User: What is the target, and where does the binder sit on it?

Target sequence: MKKIVFVFLVLVSGVFGESRFYDGDSTFKSGNMYFHDDGEMNYRNGDTLFLDNGDRIEKRGDSYYNSNGESTTKRGNTYFHDNGGMSWDLGGGNMIHSDEESQRRMEDLRDFEW

Starting binder: SPAVREVLKAGTKLVEEAPYMSLDEIVDGEDDYLEIVAKYPGSEEALEVAHVILMTVKAIMKAKSQ

Folding the sequences together gives this model.
């Protein structure tokens, strides 16, 4: 029923949040909750990001530490991943990644960059 | 294309200079380069050039660390 889906989308999108397209992902933010178009829901409390999969990411200065053991350091618009990969932020919701693993790691961090 | 020409020219300069720069200087140069690339967000060809340039700079950084 397209009318029901349309009404639901209008209610979700229009009242208490904002939307962003970032690195190939549409996100709706309402308060501290982040709703991604892949169905993931994340919660951010200051420097701590709780991922839908149960992982936690802690932002400490310019570094991000995932409870799964991964880490990333931001210097300027360049992200250095602990596996040696890199990601570059163009601004305007666009990024360049050295490989697919770097892209996946940046997907975990994306709600810090609001 | 004007976008590709500018992005390639700026990127070539960064690649040529990177061997003689510190890590901090390279990151600053990349920030300046990314600002140029960001002028043309709709140009897929310019983004492809930027990707090659940045991968080349990454290889240079790796070579300098050895």
């Amino acid at each position: 029923m397209k009318k029901i889906v349309f009404v639901f989308l209008v209610l979700v999108s229009g009242v208490f949040g904002e939307s962003r397209f970032y690195d190939g992902d549409s996100t709706f933010k309402s308060g501290n909750m982040y709703f991604h178009d892949d169905g993931e829901m994340n919660y951010r409390n200051g420097d701590t990001l709780f991922l839908d999969n149960g992982d936690r990411i802690e932002k400490r200065g310019d570094s991000y530490y995932n409870s799964n053991g991964e880490s990333t350091t931001k210097r300027g618009n360049t992200y250095f991943h602990d596996n040696g990969g890199m990601s570059w932020d163009l601004g305007g919701g666009n990024m360049i990644h050295s490989d697919e693993e770097s892209q996946r790691r940046m997907e975990d961090l994306r709600d810090f960059e609001w | 294309s004007p976008a590709v020409r500018e992005v390639l020219k700026a990127g070539t300069k960064l690649v040529e200079e990177a061997p003689y720069m510190s890590l901090d200087e390279i990151v600053d140069g990349e920030d300046d380069y990314l600002e140029i690339v960001a002028k043309y967000p709709g140009s897929e060809e310019a983004l492809e050039v930027a990707h090659v340039i940045l991968m080349t700079v990454k290889a240079i950084m790796k070579a300098k660390s050895q």

Advisor: The target is a periplasmic protein from Helicobacter, or possibly one domain of it. The site is a stretch of strands and loops from Arg75 to Ser98, which the 66-residue minibinder meets with its second and third helices. All structures and binding outcomes here are predicted by computation, not measured. Each variant is compared with the reference, the best design so far.

User: Binder Glu30, in helix 2, hydrogen-bonds to target Thr78 and Trp88, while Leu54, in helix 3, rests against target Trp88 and Ile96. Should I expect p.Glu30Arg + p.Leu54Lys to boost binding?

Advisor: No, expect a steep decline. The prediction finds no reliable binding position. Both changes bring positive charge near Trp88, and lysine probably suits that nonpolar patch poorly, though their effects can't be separated.

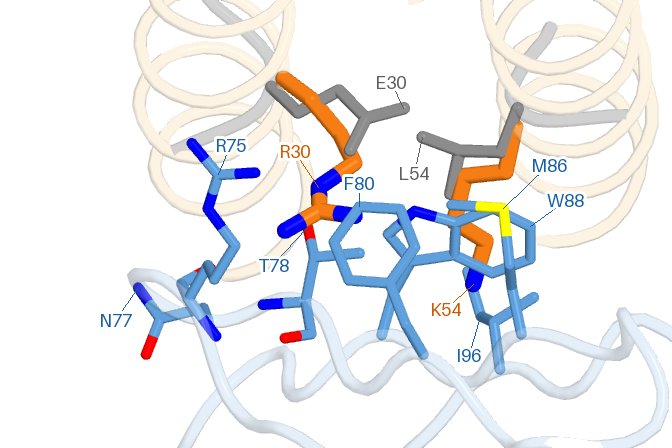
The p.Glu30Arg + p.Leu54Lys variant laid onto the reference pose near target Thr78, Trp88 and Ile96, with old side chains gray, new ones orange and target residues blue. Only one of the repeated predictions is pictured each time, with dashes for its possible hydrogen bonds; only those that persist from model to model count as bonds in the text.

User: In helix 2, Leu23 touches target Arg75, Asp24 forms a salt bridge with it, and Leu34 lies against target Trp88 and Leu90. Is binding lost with p.Leu23Gln + p.Asp24His + p.Leu34Met?

Advisor: Yes, predicted binding declines sharply, and the binder's placement becomes uncertain. Losing the charge pair or reshaping a nonpolar contact could each contribute.

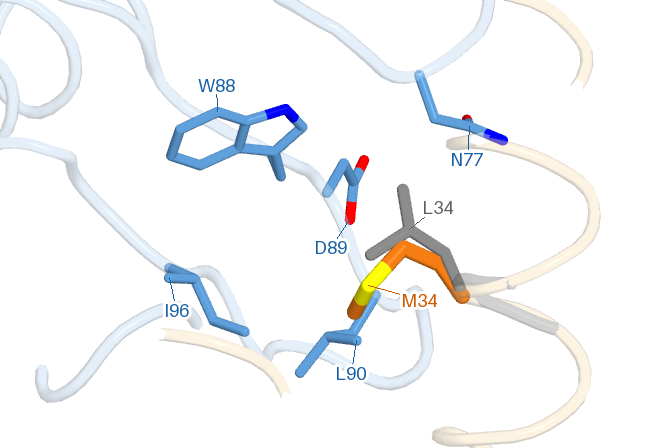
The p.Leu34Met change near target Trp88 and Leu90, overlaid on the reference pose.

User: Val27, in helix 2, sits against target Arg75 and Phe80. Does p.Val27Phe bind more tightly than the reference?

Advisor: No, predicted binding is much weaker, with no dependable pose. An aromatic ring is probably too bulky for the space beside those target residues.

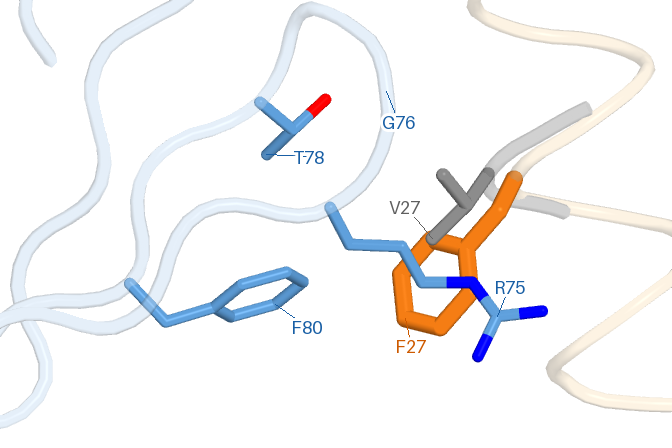
The p.Val27Phe change near target Arg75 and Phe80.

User: Glu30 bonds to target Thr78 and Trp88. In helix 3, Leu47 grazes target Leu90 and Met61 contacts target Met86. Should I expect a boost from p.Glu30Asp + p.Leu47Tyr + p.Met61Gln?

Advisor: No, expect a large drop, with no trustworthy pose. Aspartate may fall short of glutamate's partners, and glutamine makes a nonpolar contact polar, but no change is isolated.

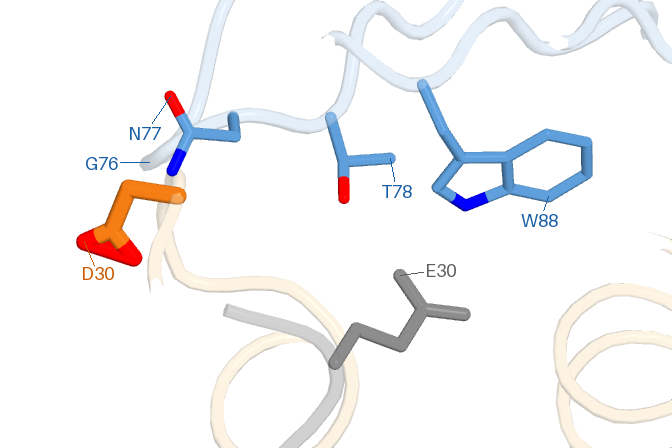
The p.Glu30Asp change near target Thr78 and Trp88, overlaid on the reference pose.

User: Val27 meets target Arg75 and Phe80, and Leu54 meets target Trp88 and Ile96. Is binding lost with p.Val27Gln + p.Leu54Val?

Advisor: Yes, predicted binding falls heavily, and no clear arrangement emerges. A polar amide beside Phe80 and a shorter side chain beside Trp88 could both weaken hydrophobic packing.

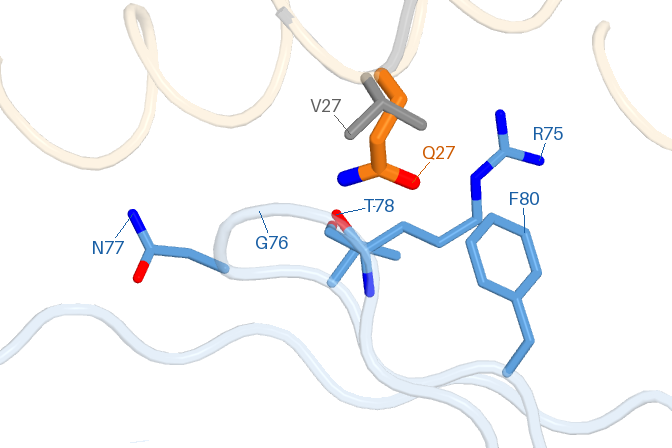
The p.Val27Gln change near target Arg75 and Phe80, overlaid on the reference pose.

User: Val37, in helix 2, leans on target Leu90. Does p.Val37Met bind more tightly?

Advisor: No, predicted binding is weaker, and the pose is uncertain. Methionine is also nonpolar, so its length or flexibility may be what suits this spot less well.

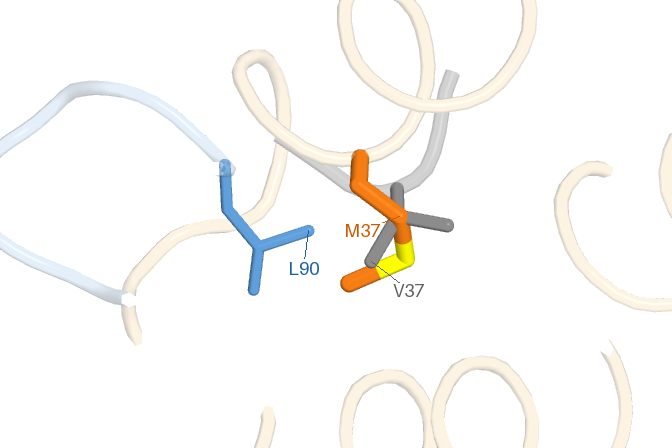
The p.Val37Met change beside target Leu90.

User: Val27 contacts target Arg75 and Phe80, while Ala38, also in helix 2, only brushes target Leu90. Should I expect p.Val27Ile + p.Ala38Gly to boost binding?

Advisor: Yes, a boost is likely, and this becomes the reference. Ile27 keeps valine's partners, and Gly38 still brushes Leu90. Binder Glu30 stops packing against Trp88 but keeps its hydrogen bonds. Isoleucine's extra carbon may fill the space more snugly, though the contacts don't show which change helps.

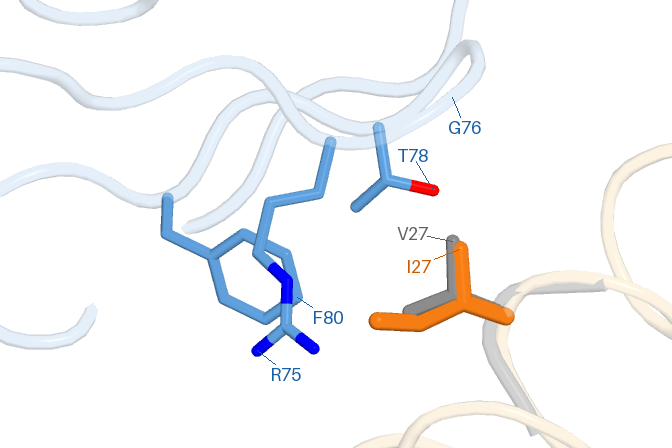
The p.Val27Ile change near target Arg75 and Phe80.

User: Pro41, in a binder loop, makes only slight contact with target Asn94. Is binding lost with p.Pro41Gln?

Advisor: No, the prediction is a gain, and the reference now includes Gln41. It lies against target Leu90 and Asn94 and hydrogen-bonds to Asn94 and the Gly91 backbone. Elsewhere, binder Met55 gains contact with Trp88, while Leu34 loses its contact with Leu90. Glutamine's reach and its amide, which can both donate and accept hydrogen bonds, probably suit this polar edge of the site.

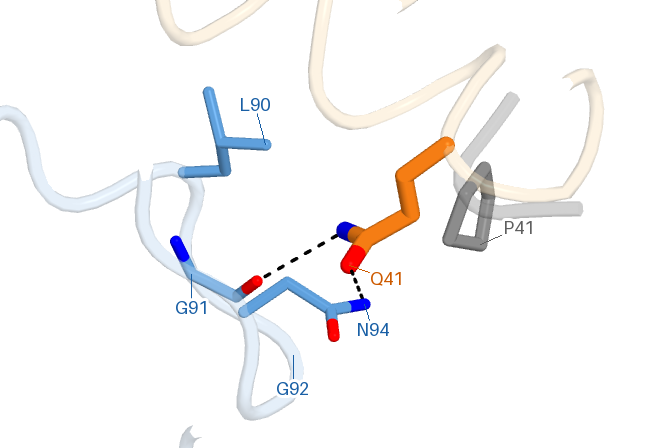
The p.Pro41Gln change near target Leu90, Gly91 and Asn94.

User: Ile27 rests on target Arg75 and Phe80, and Leu54 on target Trp88 and Ile96. Does p.Ile27Ala + p.Leu54Ala bind more tightly than the reference?

Advisor: No, computed binding is far weaker, without a reliable pose. Trimming both side chains to methyl groups probably leaves gaps over the target's aromatic residues.

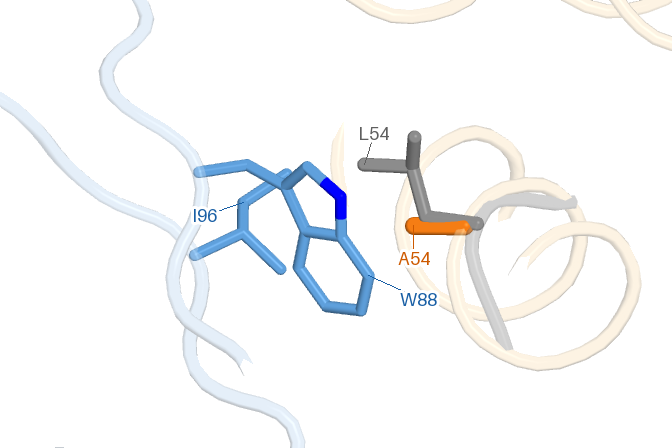
The p.Leu54Ala change near target Trp88 and Ile96, overlaid on the reference pose.

User: Glu30 bonds to target Thr78 and Trp88. Asp31, in helix 2, touches target Gly76 and bonds to the Asn77 backbone, and Met61 touches target Met86. Should I expect a boost from p.Glu30Asp + p.Asp31Asn + p.Met61Phe?

Advisor: No, expect a major decline, with the placement unresolved. Both variants containing Asp30 fare badly, but both also replace Met61, so either position could be responsible. Removing the charge at 31 may matter too.

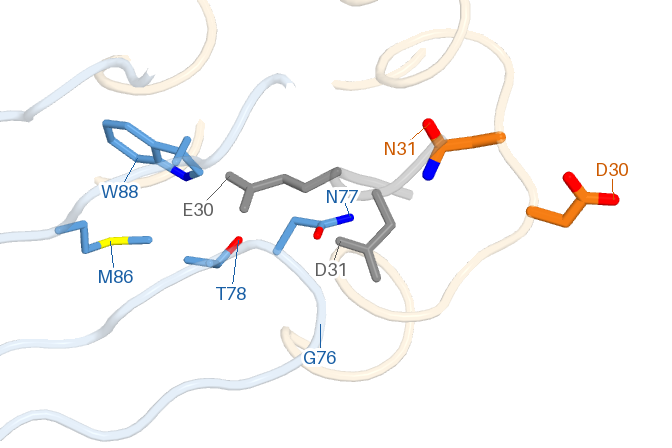
The p.Glu30Asp and p.Asp31Asn changes near target Gly76, Asn77, Thr78 and Trp88, overlaid on the reference pose.

User: Ile27 lies against target Arg75 and Phe80. Is binding lost with p.Ile27Glu?

Advisor: Yes, predicted binding drops sharply, leaving no credible pose. Glutamate could in principle pair with Arg75, but the position seems to need nonpolar packing against Phe80 and the arginine's carbon chain.

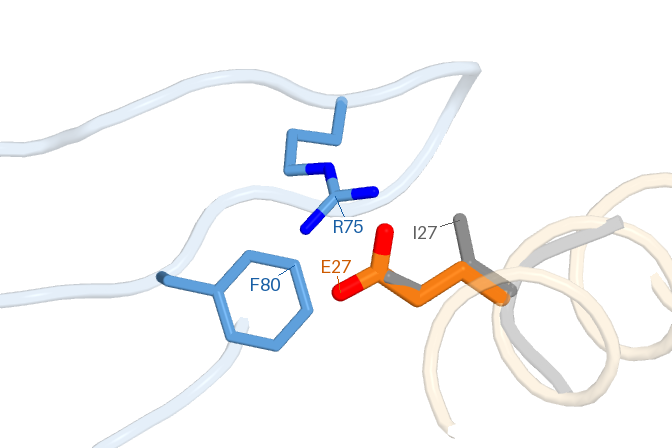
The p.Ile27Glu change near target Arg75 and Phe80, overlaid on the reference pose.

User: Asp24 forms a salt bridge with target Arg75. Does p.Asp24Ser bind more tightly?

Advisor: No, predicted binding is essentially unchanged, and the reference keeps Asp24. Ser24 makes only light contact with Arg75. The salt bridge seems to add little, perhaps because water competes for both charges.

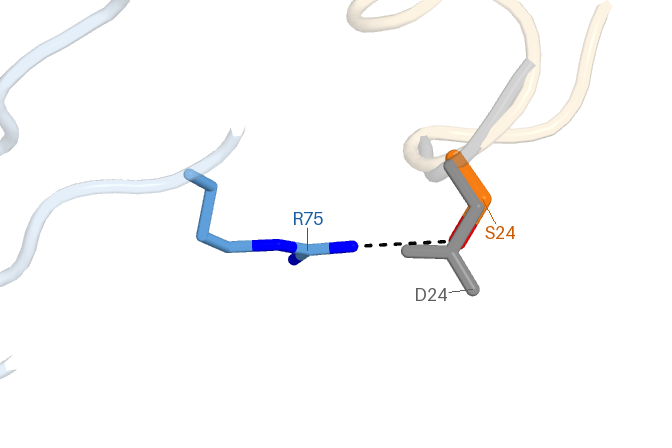
The p.Asp24Ser change beside target Arg75.

User: Leu23 now has no stable target contact, and Glu30 bonds to target Thr78 and Trp88. Lys58, in helix 3, bonds to the target's Gly84 backbone and touches Gly85, Met86, Trp88 and Ser98. Should I expect p.Leu23Met + p.Glu30Leu + p.Lys58Gln to boost binding?

Advisor: Yes, a boost is likely, and all three changes enter the reference. Met23 grazes Arg75, and Leu30 lightly touches Thr78 and Trp88. Gln58 keeps the Gly84 bond and the contacts with Met86 and Trp88. Binder Lys62 gains a bond to the Gly84 backbone, while Met55 loses contact with Trp88. Having less charge to bury around Trp88 may help, though no single change can be credited. Glu30's hydrogen bonds appear dispensable in this combination.

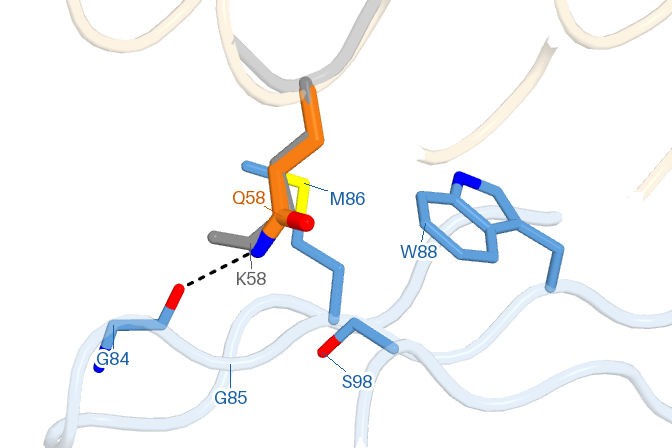
The p.Lys58Gln change near target Gly84, Met86 and Trp88.

User: Ile27 meets target Arg75 and Phe80, and Leu34 now meets target Asn77 and Trp88. Gln41 bonds to target Gly91 and Asn94. Is binding lost with p.Ile27Phe + p.Leu34Ala + p.Gln41Val?

Advisor: Yes, modelled binding declines steeply. Phe27 contacts Arg75 and Thr78 but misses Phe80. Ala34 loses Trp88 and only skims Asn77, Asp89 and Leu90. Val41 touches Leu90 and Asn94 without hydrogen bonds, and binder Lys62 loses its Gly84 bond. Each loss could matter, and the result fits phenylalanine's earlier poor showing at 27.

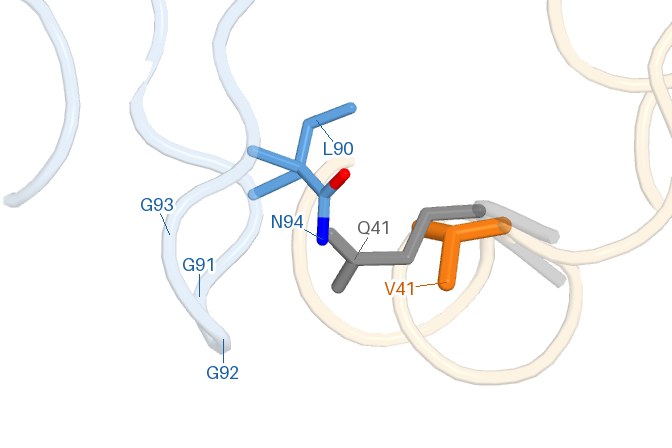
The p.Gln41Val change near target Leu90, Gly91 and Asn94.

User: Gln41 bonds to target Gly91 and Asn94, and Leu54 contacts target Trp88 and Ile96. Does p.Gln41Thr + p.Leu54Met bind more tightly than the reference?

Advisor: No, predicted binding is much weaker. Thr41 touches Asn94 but makes neither hydrogen bond, and Met54 keeps Trp88 but loses Ile96. New contacts of binder Leu34 with target Leu90, and binder Met61 with target Phe80, don't compensate. Threonine is probably too short, and methionine may lack the branched shape that spans both partners.

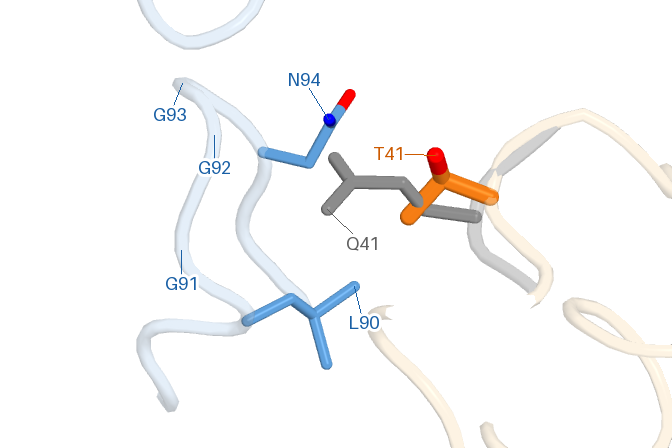
The p.Gln41Thr change near target Gly91 and Asn94.

User: Val37 touches target Leu90, Gln41 bonds to target Gly91 and Asn94, and Leu54 touches target Trp88 and Ile96. Should I expect a boost from p.Val37Phe + p.Gln41Ala + p.Leu54Ile?

Advisor: No, expect a severe decline, with no convincing pose. Phenylalanine may crowd Leu90, alanine's side chain cannot hydrogen-bond, and isoleucine branches closer to the backbone than leucine. Any of these could contribute.

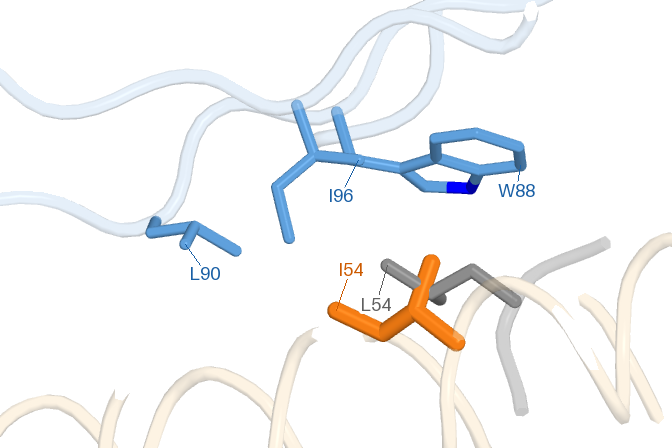
The p.Leu54Ile change near target Trp88, Leu90 and Ile96.

User: Met55, in helix 3, rests against target Ser98. Is binding lost with p.Met55Lys?

Advisor: No, it's predicted to be preserved, and the reference keeps Met55. Lys55 brushes Trp88 and Ser98. The position probably lies near the rim of the interface, where a charged tip can stay in water.

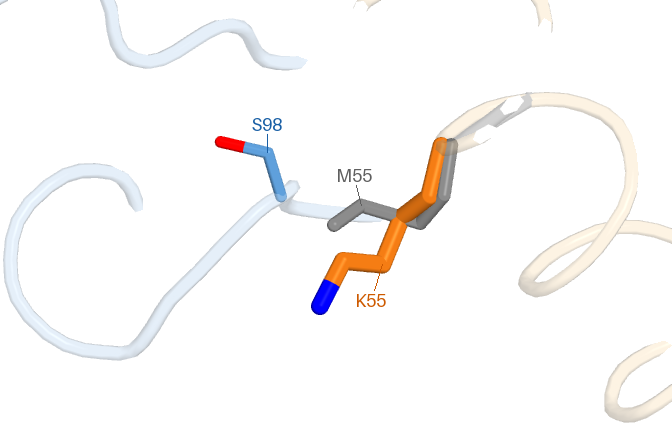
The p.Met55Lys change beside target Ser98.

User: Glu35, in helix 2, has no lasting contact with the target. Does p.Glu35Pro bind more tightly?

Advisor: No, predicted binding is far weaker, and the pose is uncertain. Lost side-chain contacts can't explain this. Proline lacks the backbone hydrogen that a helix needs, so it probably distorts the helix carrying Asp31, Leu34 and Val37.

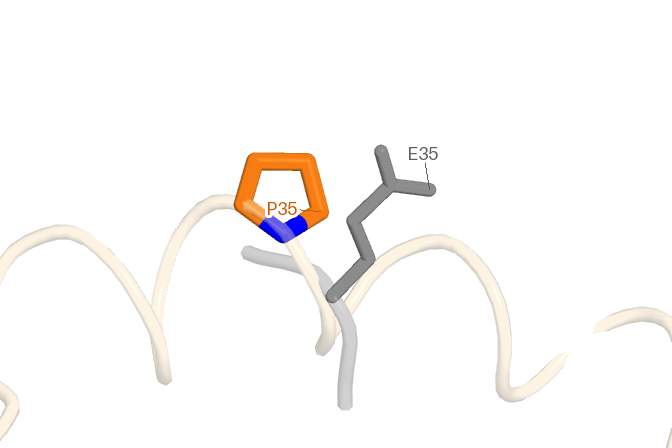
The p.Glu35Pro change overlaid on the reference pose, with no target residue close enough to draw.

User: Which design comes out best overall?

Advisor: The one carrying p.Leu23Met + p.Val27Ile + p.Glu30Leu + p.Ala38Gly + p.Pro41Gln + p.Lys58Gln. It is predicted to bind far better than the start, and its interface is modelled with confidence.

Final binder: SPAVREVLKAGTKLVEEAPYMSMDEIIDGLDDYLEIVGKYQGSEEALEVAHVILMTVQAIMKAKSQ

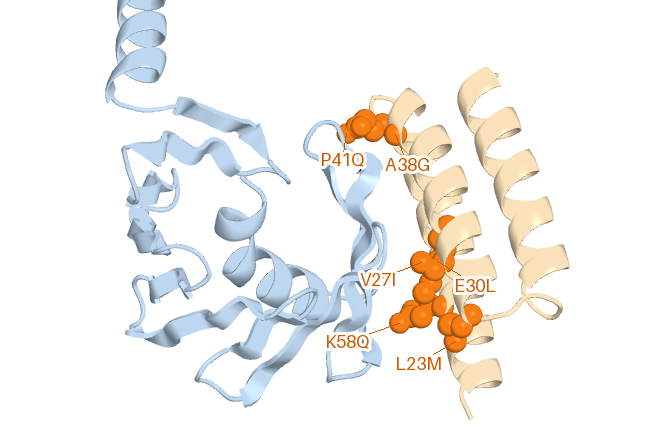
The whole final complex, with the target pale blue, the binder pale orange and side chains that differ from the start as orange spheres.

User: What does this target want from a binder?

Advisor: The predictions favor well-fitted nonpolar side chains over the target's strands. Binder position 27 suits a compact, branched residue such as isoleucine against Arg75 and Phe80. Leu54 spans Trp88 and Ile96, and every variant replacing it fares much worse, although always alongside other changes. Leu34 against Trp88, Val37 against Leu90 and Met61 against Met86 extend this surface.

Around it, the predictions favor hydrogen bonds, often to the target's backbone. The clearest case is binder Gln41, reaching Gly91 and Asn94. Binder Asp31 also bonds to Asn77, His51 to His97, and Gln58 and Lys62 to Gly84, though their separate contributions are untested. Uncharged residues at 30 and 58 are favored as a set with Met23, while position 24 tolerates serine and 55 tolerates lysine.

The predictions argue against an aromatic ring or a negative charge at 27, methionine at 37 and proline within helix 2. With less certainty, they also disfavor shortening Gln41 or replacing Leu54, even with a close relative.